The target was a gluconate 2-dehydrogenase subunit 3 family protein from Acidobacteriota.

Target sequence: MQPTLRLNRRAFLQAALTAAAAAGAGVACSRNGSPWRFFTLDQARTLASMVDQIIPPDQDAGAVWAGVVNYIDRQLCGPYQALQETYRYGLGAVDQTSQSNYGKVFADLQSHQQIELLHRLEEGKAPSGAWKQLSSAEFFGYVVDHTMQGFYGDPRHGGNREGVSWKMLNLPYPPIRGRVRSDLSKPRSG

Starting minibinder sequence: MTEFRRSPRYRRGVLAALRALMQTDEIVTPAELLRQVAEAFARNGVPDPRSFLRFLKDVAIHSPGLSPEEKREIVEAYDEVVRRLERRSE

Modelled complex:
């Protein structure tokens, strides 16, 4: 019988958090005169307000300062290009839901209203007809996934500014990349 | 009001869970690792571990350091752990 894969827990989690994606030749997006490659200014503002509630600042940096919006913008022009319409539709639906319930776009809501609306989106109970093509829970899940990637991942992809999350985790550096498993079936050499 | 800061559960809870999981060099199977992550997230008030579990699975399957068989073991472990979590939440 074949041995079951054995992983060093610390090393695996460190490697996952510090995974160097081959940033490679992603699809180039460009907007003249904009700091964003994919997002419009309004879309970026709405997304920033969402991620600000997902990982808000306190005495430590939050997702906005860490560059999570920049991370997502770059990924939509590369490995996540298939999600461009998902984000365009989803951010629009967030603002439509916000306007229907509070009379303002999401970024202009008070913090407690933003939190309340995000909880409704997470539960799939968004009170509006904006969510016909994409469930609000599915879109919120993408935003959380990508916020986690951008906040905890490799800064070379536009997030985790200055390695801020790695400093919070007190990660041993350089990150342990080459030893994510242990194979006890192999003999040790002396 | 320090408890008003409970809104950063995706940072404070995640950081606490990851710090605990990274304190020792425990050798685990993929299923044990993913269950330990889910349990640590639950103990620290993170409402849904599935996004982070998928992140771990996706990084692993794109890793050049694992064989296709090892990647399959990780995907099977992920599917099993998520299936159990979905049964408990429904």
């Amino acid at each position: 019988m074949q041995p079951t894969l054995r992983l060093n827990r610390r090393a695996f989690l460190q490697a996952a958090l510090t995974a160097a994606a081959a940033a490679g030749a992603g699809v180039a997006c460009s907007r003249n005169g904009s700091p964003w490659r994919f997002f419009t200014l309004d879309q970026a503002r709405t997304l920033a307000s969402m991620v600000d509630q997902i990982i808000p600042p306190d005495q430590d940096a939050g997702a906005v300062w860490a560059g999570v919006v920049n991370y997502i913008d770059r990924q939509l022009c590369g490995p996540y290009q298939a999600l461009q319409e998902t984000y365009r539709y989803g951010l629009g639906a967030v603002d439509q839901t916000s306007q229907s319930n509070y009379g303002k776009v999401f970024a202009d809501l008070q913090s407690h209203q933003q939190i309340e609306l995000l909880h409704r989106l997470e539960e799939g109970k968004a009170p509006s007809g904006a969510w016909k093509q994409l469930s609000s829970a599915e879109f919120f899940g993408y935003v959380v996934d990508h916020t986690m990637q951008g906040f905890y991942g490799d800064p070379r992809h536009g997030g985790n500014r200055e390695g801020v999350s790695w400093k919070m985790l007190n990660l041993p550096y350089p990150p342990i990349r080459g030893r994510v498993r242990s194979d006890l079936s192999k003999p040790r050499s002396g | 009001m320090t408890e008003f800061r409970r809104s950063p559960r995706y940072r404070r809870g995640v950081l606490a869970a990851l710090r605990a999981l990274m304190q020792t060099d425990e050798i685990v199977t993929p299923a044990e690792l993913l269950r330990q992550v889910a349990e640590a997230f639950a103990r620290n008030g993170v409402p849904d571990p599935r996004s982070f579990l998928r992140f771990l699975k996706d990084v692993a399957i794109h890793s050049p350091g694992l064989s296709p068989e090892e990647k399959r073991e990780i995907v099977e472990a992920y599917d099993e752990v998520v299936r159990r979590l979905e049964r408990r939440s429904e």

All structures and binding outcomes described here were predicted by computation, and none was measured in an experiment.

## Round 1

Leu21Pro/Thr29Val was predicted to bind much more weakly than the starting design, which remained the template. Binder Leu21, in helix 1, had rested against target Arg9 and Leu13 and hydrogen-bonded to Arg9 through its backbone. Loop residue Thr29 had met target Thr4 and Arg6. The variant could not be placed reliably, though proline may have distorted the helix.

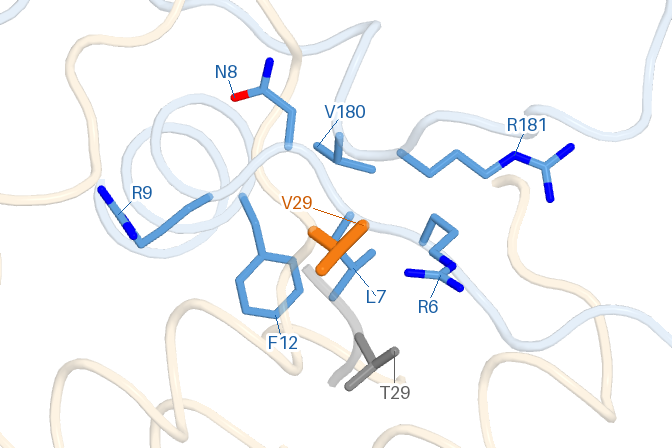
Thr29Val overlaid on the earlier pose near target Arg6, Leu7 and Asn8, with the old side chain gray, the new one orange and target residues blue. Dashes in these pictures mark polar contacts in a single prediction; the text follows the consensus of the predictions, so the two can differ.

## Round 2

Leu21Trp/Asp25Asn/Thr29Trp/Val59Phe also gave much weaker predicted binding and was discarded. No dependable pose emerged. Asparagine removed the charge behind binder Asp25's salt bridge to target Arg10. The aromatic rings may have crowded sites that had held smaller residues, including helix 3's contact with target Ala16.

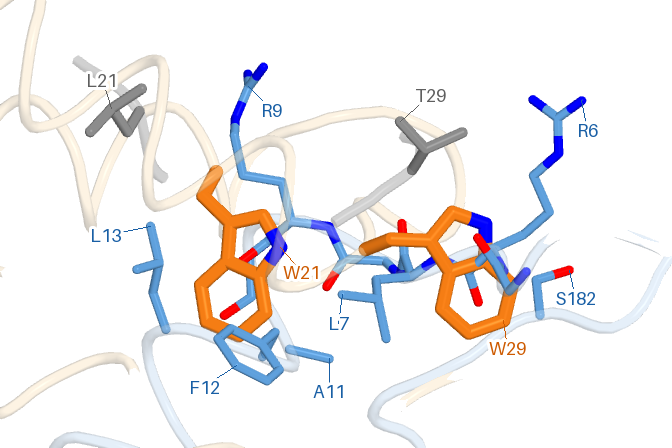
Leu21Trp and Thr29Trp overlaid on the earlier pose beside target Leu5 to Leu13.

## Round 3

Arg5Leu/Leu18Ile/Ile27Val/Leu66Ala was predicted to bind more weakly than the template. Binder Leu5 found target Ile54, and Ile18 still met target Leu169. In the binder's loops, however, Val27 kept target Arg6 but lost Asn8, and Ala66 gave up a faint contact with target Arg181. These losses may have outweighed the gain.

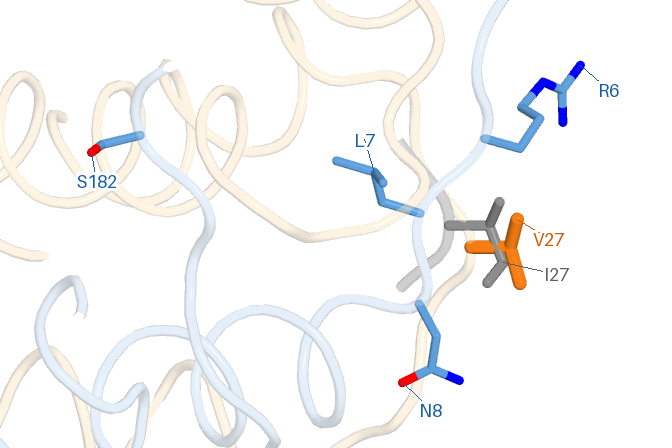
Ile27Val with target Arg6, Leu7, Asn8 and Ser182.

## Round 4

Val59Gly/Gly65Ala was predicted to bind more tightly and became the template. In helix 3, Val59 had leaned on target Ala16, whereas glycine only grazed Ala16 and Ala19. Loop residue Ala65 newly brushed target Val180. Elsewhere, binder Ile27 gained a backbone hydrogen bond to target Arg6 and contact with Leu7, while other contacts lapsed. The sparse contacts at the changed positions did not explain the improvement.

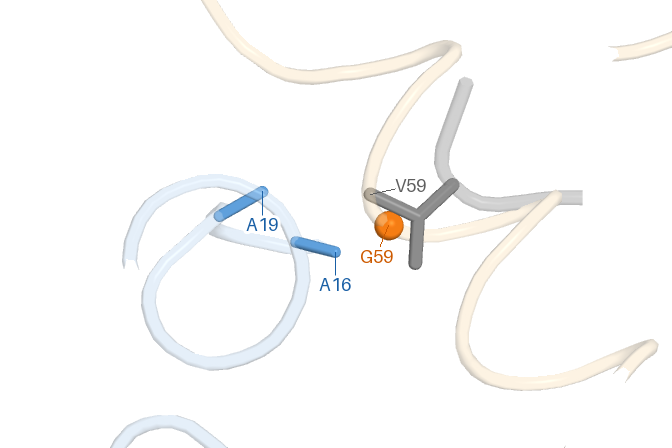
Val59Gly with target Ala16 and Ala19.

## Round 5

Predicted binding was much weaker for Pro8Gln/Leu21Trp/Asp25Leu/Ser63Gly, which was dropped. Its position on the target was too uncertain to assign contacts. Binder Pro8 and Ser63 had made little contact, but Leu21 had engaged target Arg9, and Asp25 had paired with target Arg10. As in round 2, added bulk at 21 and lost charge at 25 were plausible causes.

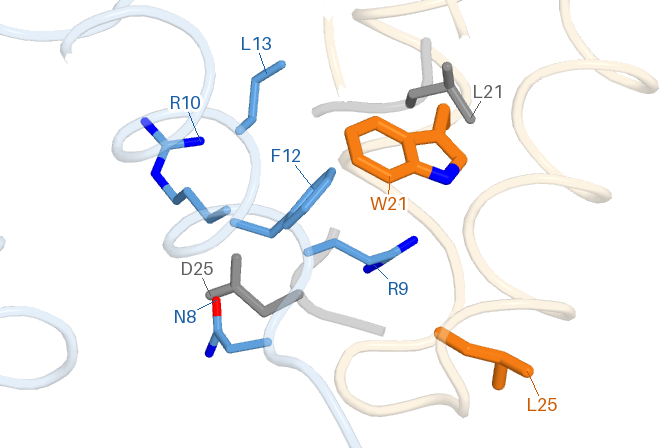
Leu21Trp and Asp25Leu with target Asn8, Arg9, Arg10, Phe12 and Leu13.

## Round 6

Pro8Asn/Arg19Leu/Val28Phe/Leu33Phe was predicted to bind more weakly and was not kept. In helix 1, Asn8 skimmed target Pro56, and Leu19 traded arginine's hydrogen bond to the target Met168 backbone for contact with Leu169. Binder Phe28 spread across target Leu7, Asn8, Arg9 and Phe12 but lost its backbone pairing with Leu7. Phe33, in helix 2, kept leucine's partners. The wider nonpolar contact apparently did not repay the lost hydrogen bonds.

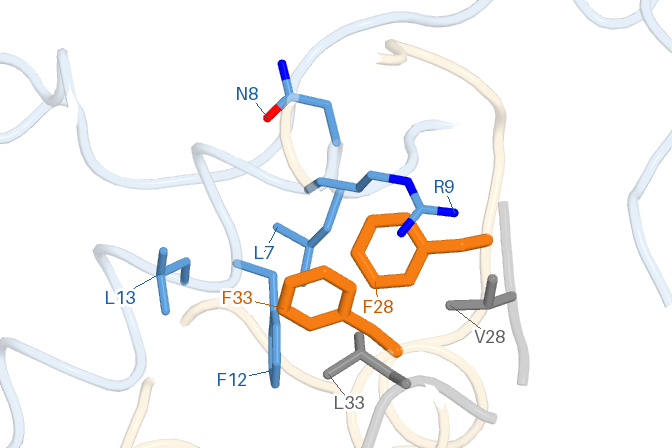
Leu33Phe and Val28Phe with target Leu7, Asn8, Arg9, Phe12 and Leu13.

## Round 7

Val14Ser/Val28Met/Gly59Ile/Glu70Leu left predicted binding about the same, so the template stood. Binder Ser14, in helix 1, lost target Met148 but hydrogen-bonded to Tyr152. Met28 preserved the backbone pairing with target Leu7 and reached Arg9. Ile59 restored contact with target Ala16, and Leu70, in helix 4, added target Leu7 to Leu5. Gains and losses may have cancelled.

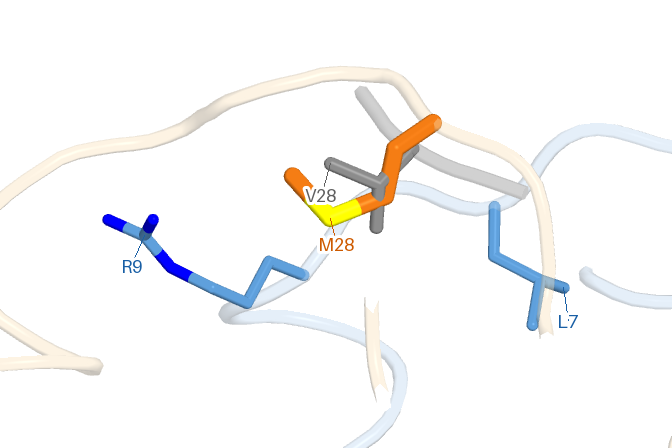
Val28Met with target Leu7 and Arg9.

## Round 8

Arg5Ile/Arg11Lys/Thr24Asp/Val28Leu was predicted to bind more tightly, and all four changes were carried forward. In the template, helix 1's Arg11 had met target Ile54 and Pro56. Lys11 instead lay against target Ile55, formed a salt bridge with Asp58 and hydrogen-bonded to the backbone of Pro56, Asp60 and Ala61. An acid surrounded by backbone carbonyls suits a positive side chain, and arginine had made similar contacts in the starting design.

Binder Asp24 replaced threonine's hydrogen bond to target Arg9 with a salt bridge. Leu28 added contact with Arg9 while staying paired with target Leu7, and Ile5 lightly touched target His119 and Glu122. No single change could be credited.

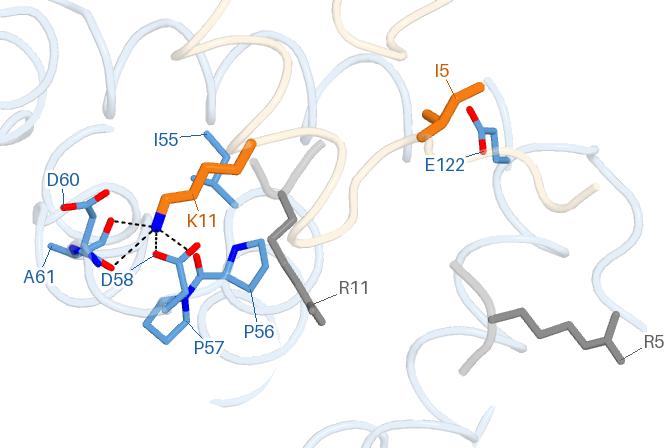
Arg11Lys and Arg5Ile with target Ile55, Pro56, Asp58, Asp60, Ala61 and Glu122.

## Round 9

With Arg12Leu/Leu33Phe, the binder was predicted to bind more weakly, and the template was retained. Helix 1's Arg12 had formed a salt bridge with target Asp58, which leucine only brushed. Binder Phe33 kept target Arg9 and Phe12 but exchanged Leu7 for Leu13. Losing a positive charge beside an acidic loop was a likely cost, although Leu33Phe had also appeared in the weaker variant of round 6.

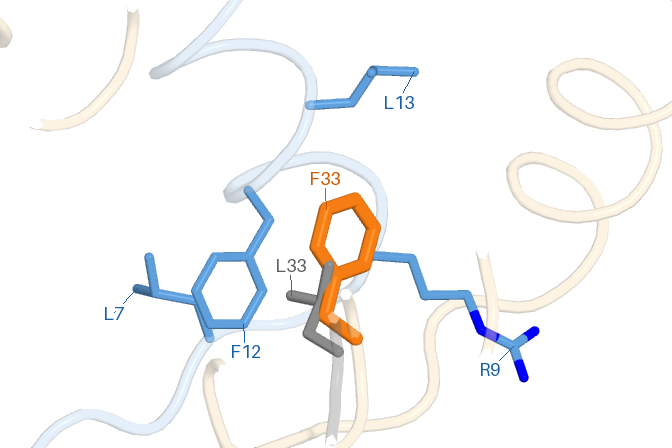
Leu33Phe with target Leu7, Arg9, Phe12 and Leu13.

## Round 10

Phe4Leu/Pro8Thr/Met22Leu/Ser51Pro was predicted to bind more tightly and replaced the template. In helix 1, Leu22 kept methionine's contacts with target Arg10, Leu13 and Leu171, adding Leu169 and a backbone hydrogen bond to Arg10. Thr8 reached target Asp58 as well as Pro56, and binder Arg12 gained a salt bridge to target Asp60. Binder Leu4 and Pro51 made only glancing contacts. A better fit at both ends of helix 1 may have driven the gain.

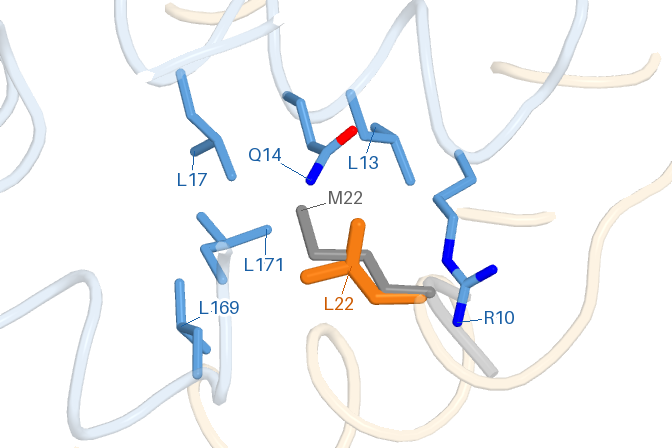
Met22Leu with target Arg10, Leu13, Leu169 and Leu171.

## Round 11

Ile27Val/His62Phe weakened predicted binding and was set aside. Binder Val27 met target Arg6, as isoleucine had. In helix 3, His62 had grazed target Ala20 and Ala22, whereas phenylalanine settled against Ala21 and Ala22. Binder Leu18 lost target Tyr152, but the contacts offered no clear explanation.

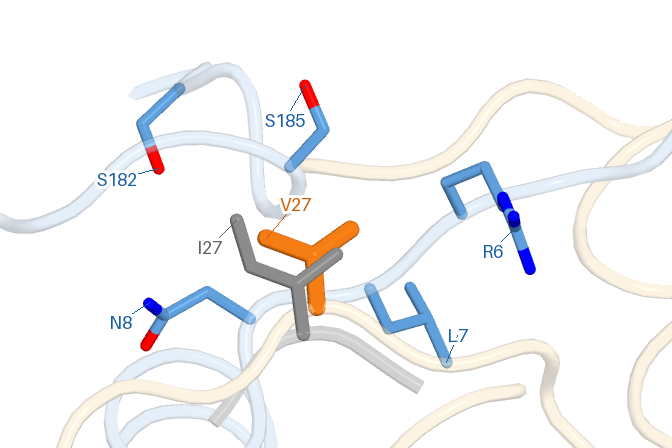
Ile27Val with target Arg6, Leu7, Asn8 and Ser182.

## Round 12

Lys11Asp/Leu18Met/Pro30Val/Leu66Phe was predicted to bind much more weakly and was rejected. Binder Asp11 lost lysine's salt bridge and hydrogen bonds and put a negative charge beside target Asp58, probably the main penalty. Met18 left target Tyr152 and Leu169 for Leu13, and Val30, in helix 2, lost target Leu7. New contacts from binder Phe66 to target Leu7, Phe12 and Ala15 did not compensate.

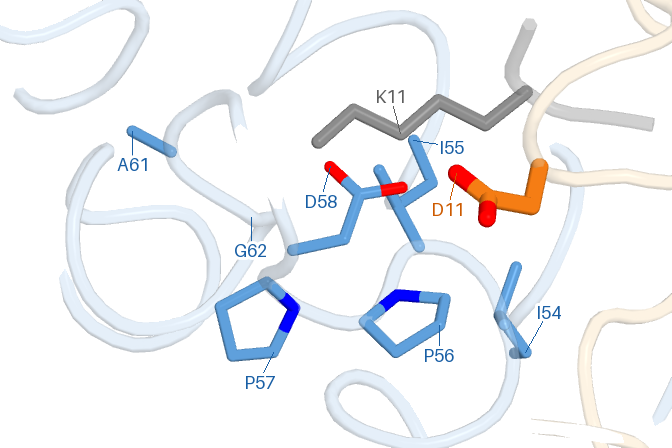
Lys11Asp with target Ile54 to Asp58, Ala61 and Gly62.

## Round 13

Leu21Ala/Glu26Gln/Leu28Pro/Phe52Met likewise gave much weaker predicted binding, leaving the template in place. Binder Ala21 kept its backbone hydrogen bond to target Arg9 but lost the side-chain contact, and Gln26 lost the salt bridge to that arginine. Pro28, lacking an amide hydrogen, no longer paired with the target Leu7 backbone. Met52 retained phenylalanine's contacts with target Met148 and Tyr152, so the damage probably centred on Leu7 and Arg9.

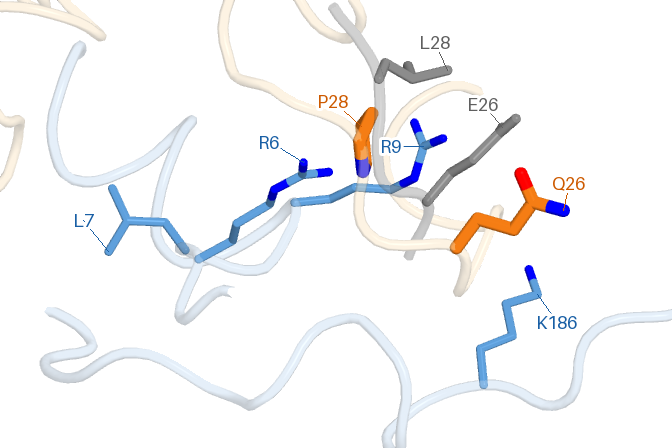
Glu26Gln and Leu28Pro with target Arg6, Leu7, Arg9 and Lys186.

## Round 14

Arg19Lys/Leu22Gln/Ile27Val/Phe55His was predicted to bind much more weakly and was not adopted. Binder Lys19 lost arginine's hydrogen bond to the target Met168 backbone. Gln22 stayed against target Arg10 but lost Leu13, Leu169 and Leu171. In helix 3, Phe55 had spanned target Leu17, Met148, Gln149 and Tyr152, whereas histidine held only Tyr152. Val27 still met target Arg6. The more polar residues at 22 and 55 appeared ill suited to these largely hydrophobic surfaces.

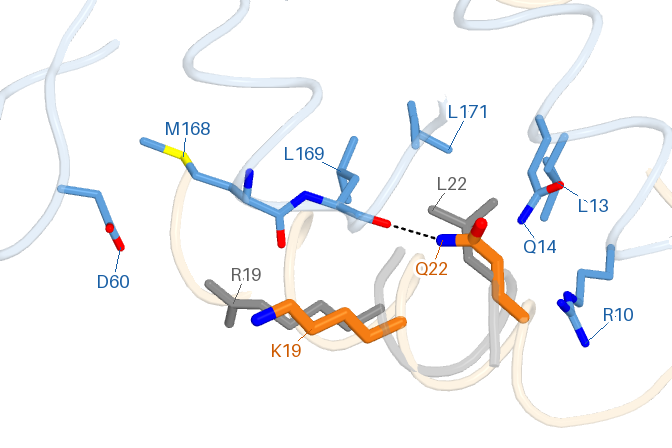
Leu22Gln and Arg19Lys with target Arg10, Leu13, Met168, Leu169 and Leu171.

## Round 15

Predicted binding fell with Leu4Ser/Leu21Val/Pro51Leu/Leu66Thr, and the template was kept. Binder Leu51 sat more fully against target Val144 and Met148 than proline had, and Thr66 grazed target Arg179. Ser4 lost a faint contact with target His119, while Val21 held target Arg9 only through its backbone. The pose also shifted, making the loss hard to assign.

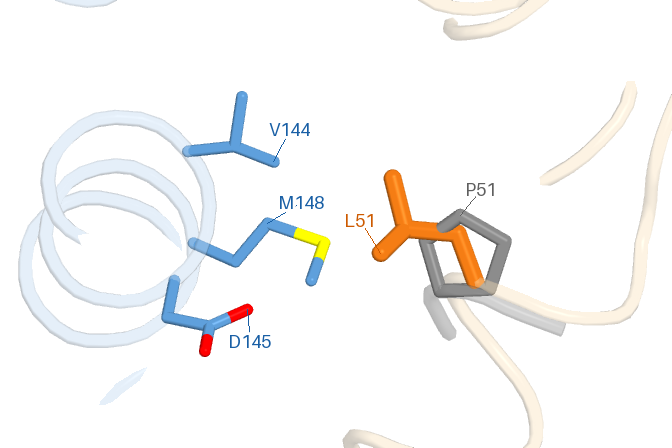
Pro51Leu with target Val144, Asp145 and Met148.

## Round 16

Ile27Glu/Leu56Ala was predicted to bind more weakly and was discarded. Binder Glu27 exchanged isoleucine's packing against target Arg6 for hydrogen bonds to Arg6 and Ser182. In helix 3, Ala56 lost leucine's contact with target Leu13, and binder Phe52 lost target Tyr152. The new polar contacts seemingly did not offset the reduced packing.

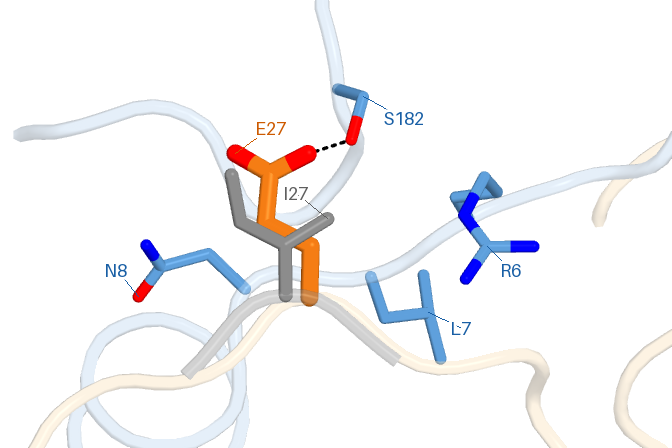
Ile27Glu with target Arg6, Leu7, Asn8 and Ser182.

## Final design and target preferences

The best design was the round 10 template, which combined the changes from rounds 4, 8 and 10. It was predicted to bind much more tightly than the starting design, with a confidently modelled interface.

Final sequence: MTELIRSTRYKRGVLAALRALLQDDEILTPAELLRQVAEAFARNGVPDPRPFLRFLKDGAIHSPALSPEEKREIVEAYDEVVRRLERRSE

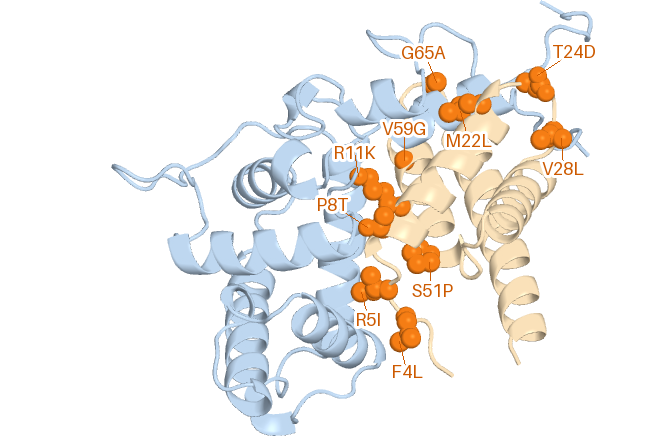
The final complex, with the target pale blue, the binder pale orange and side chains that differ from the start as orange spheres.

Because changes came in groups, each positional preference was an inference. The predictions favored positive side chains at binder positions 11 and 12, facing target Asp58 and Asp60, and arginine at 19, reaching the target Met168 backbone. They favored acidic residues at 24 to 26, near target Arg9 and Arg10, with leucine at 28 preserving the backbone pairing with target Leu7.

Hydrophobic binder residues carried much of the remaining interface. Leu18 and Leu22 met target Leu169, Leu21 and Leu33 met Arg9, Ile27 met Arg6, Phe55 spanned Leu17 and Met148, and Leu56 met Leu13.

The predictions argued against an acid at 11, lost charge at 12, 25 or 26, proline at 28, phenylalanine at 33, polar residues at 22 or 55, and alanine at 56. Every variant that replaced binder Leu21 or Ile27 was also predicted to bind more weakly.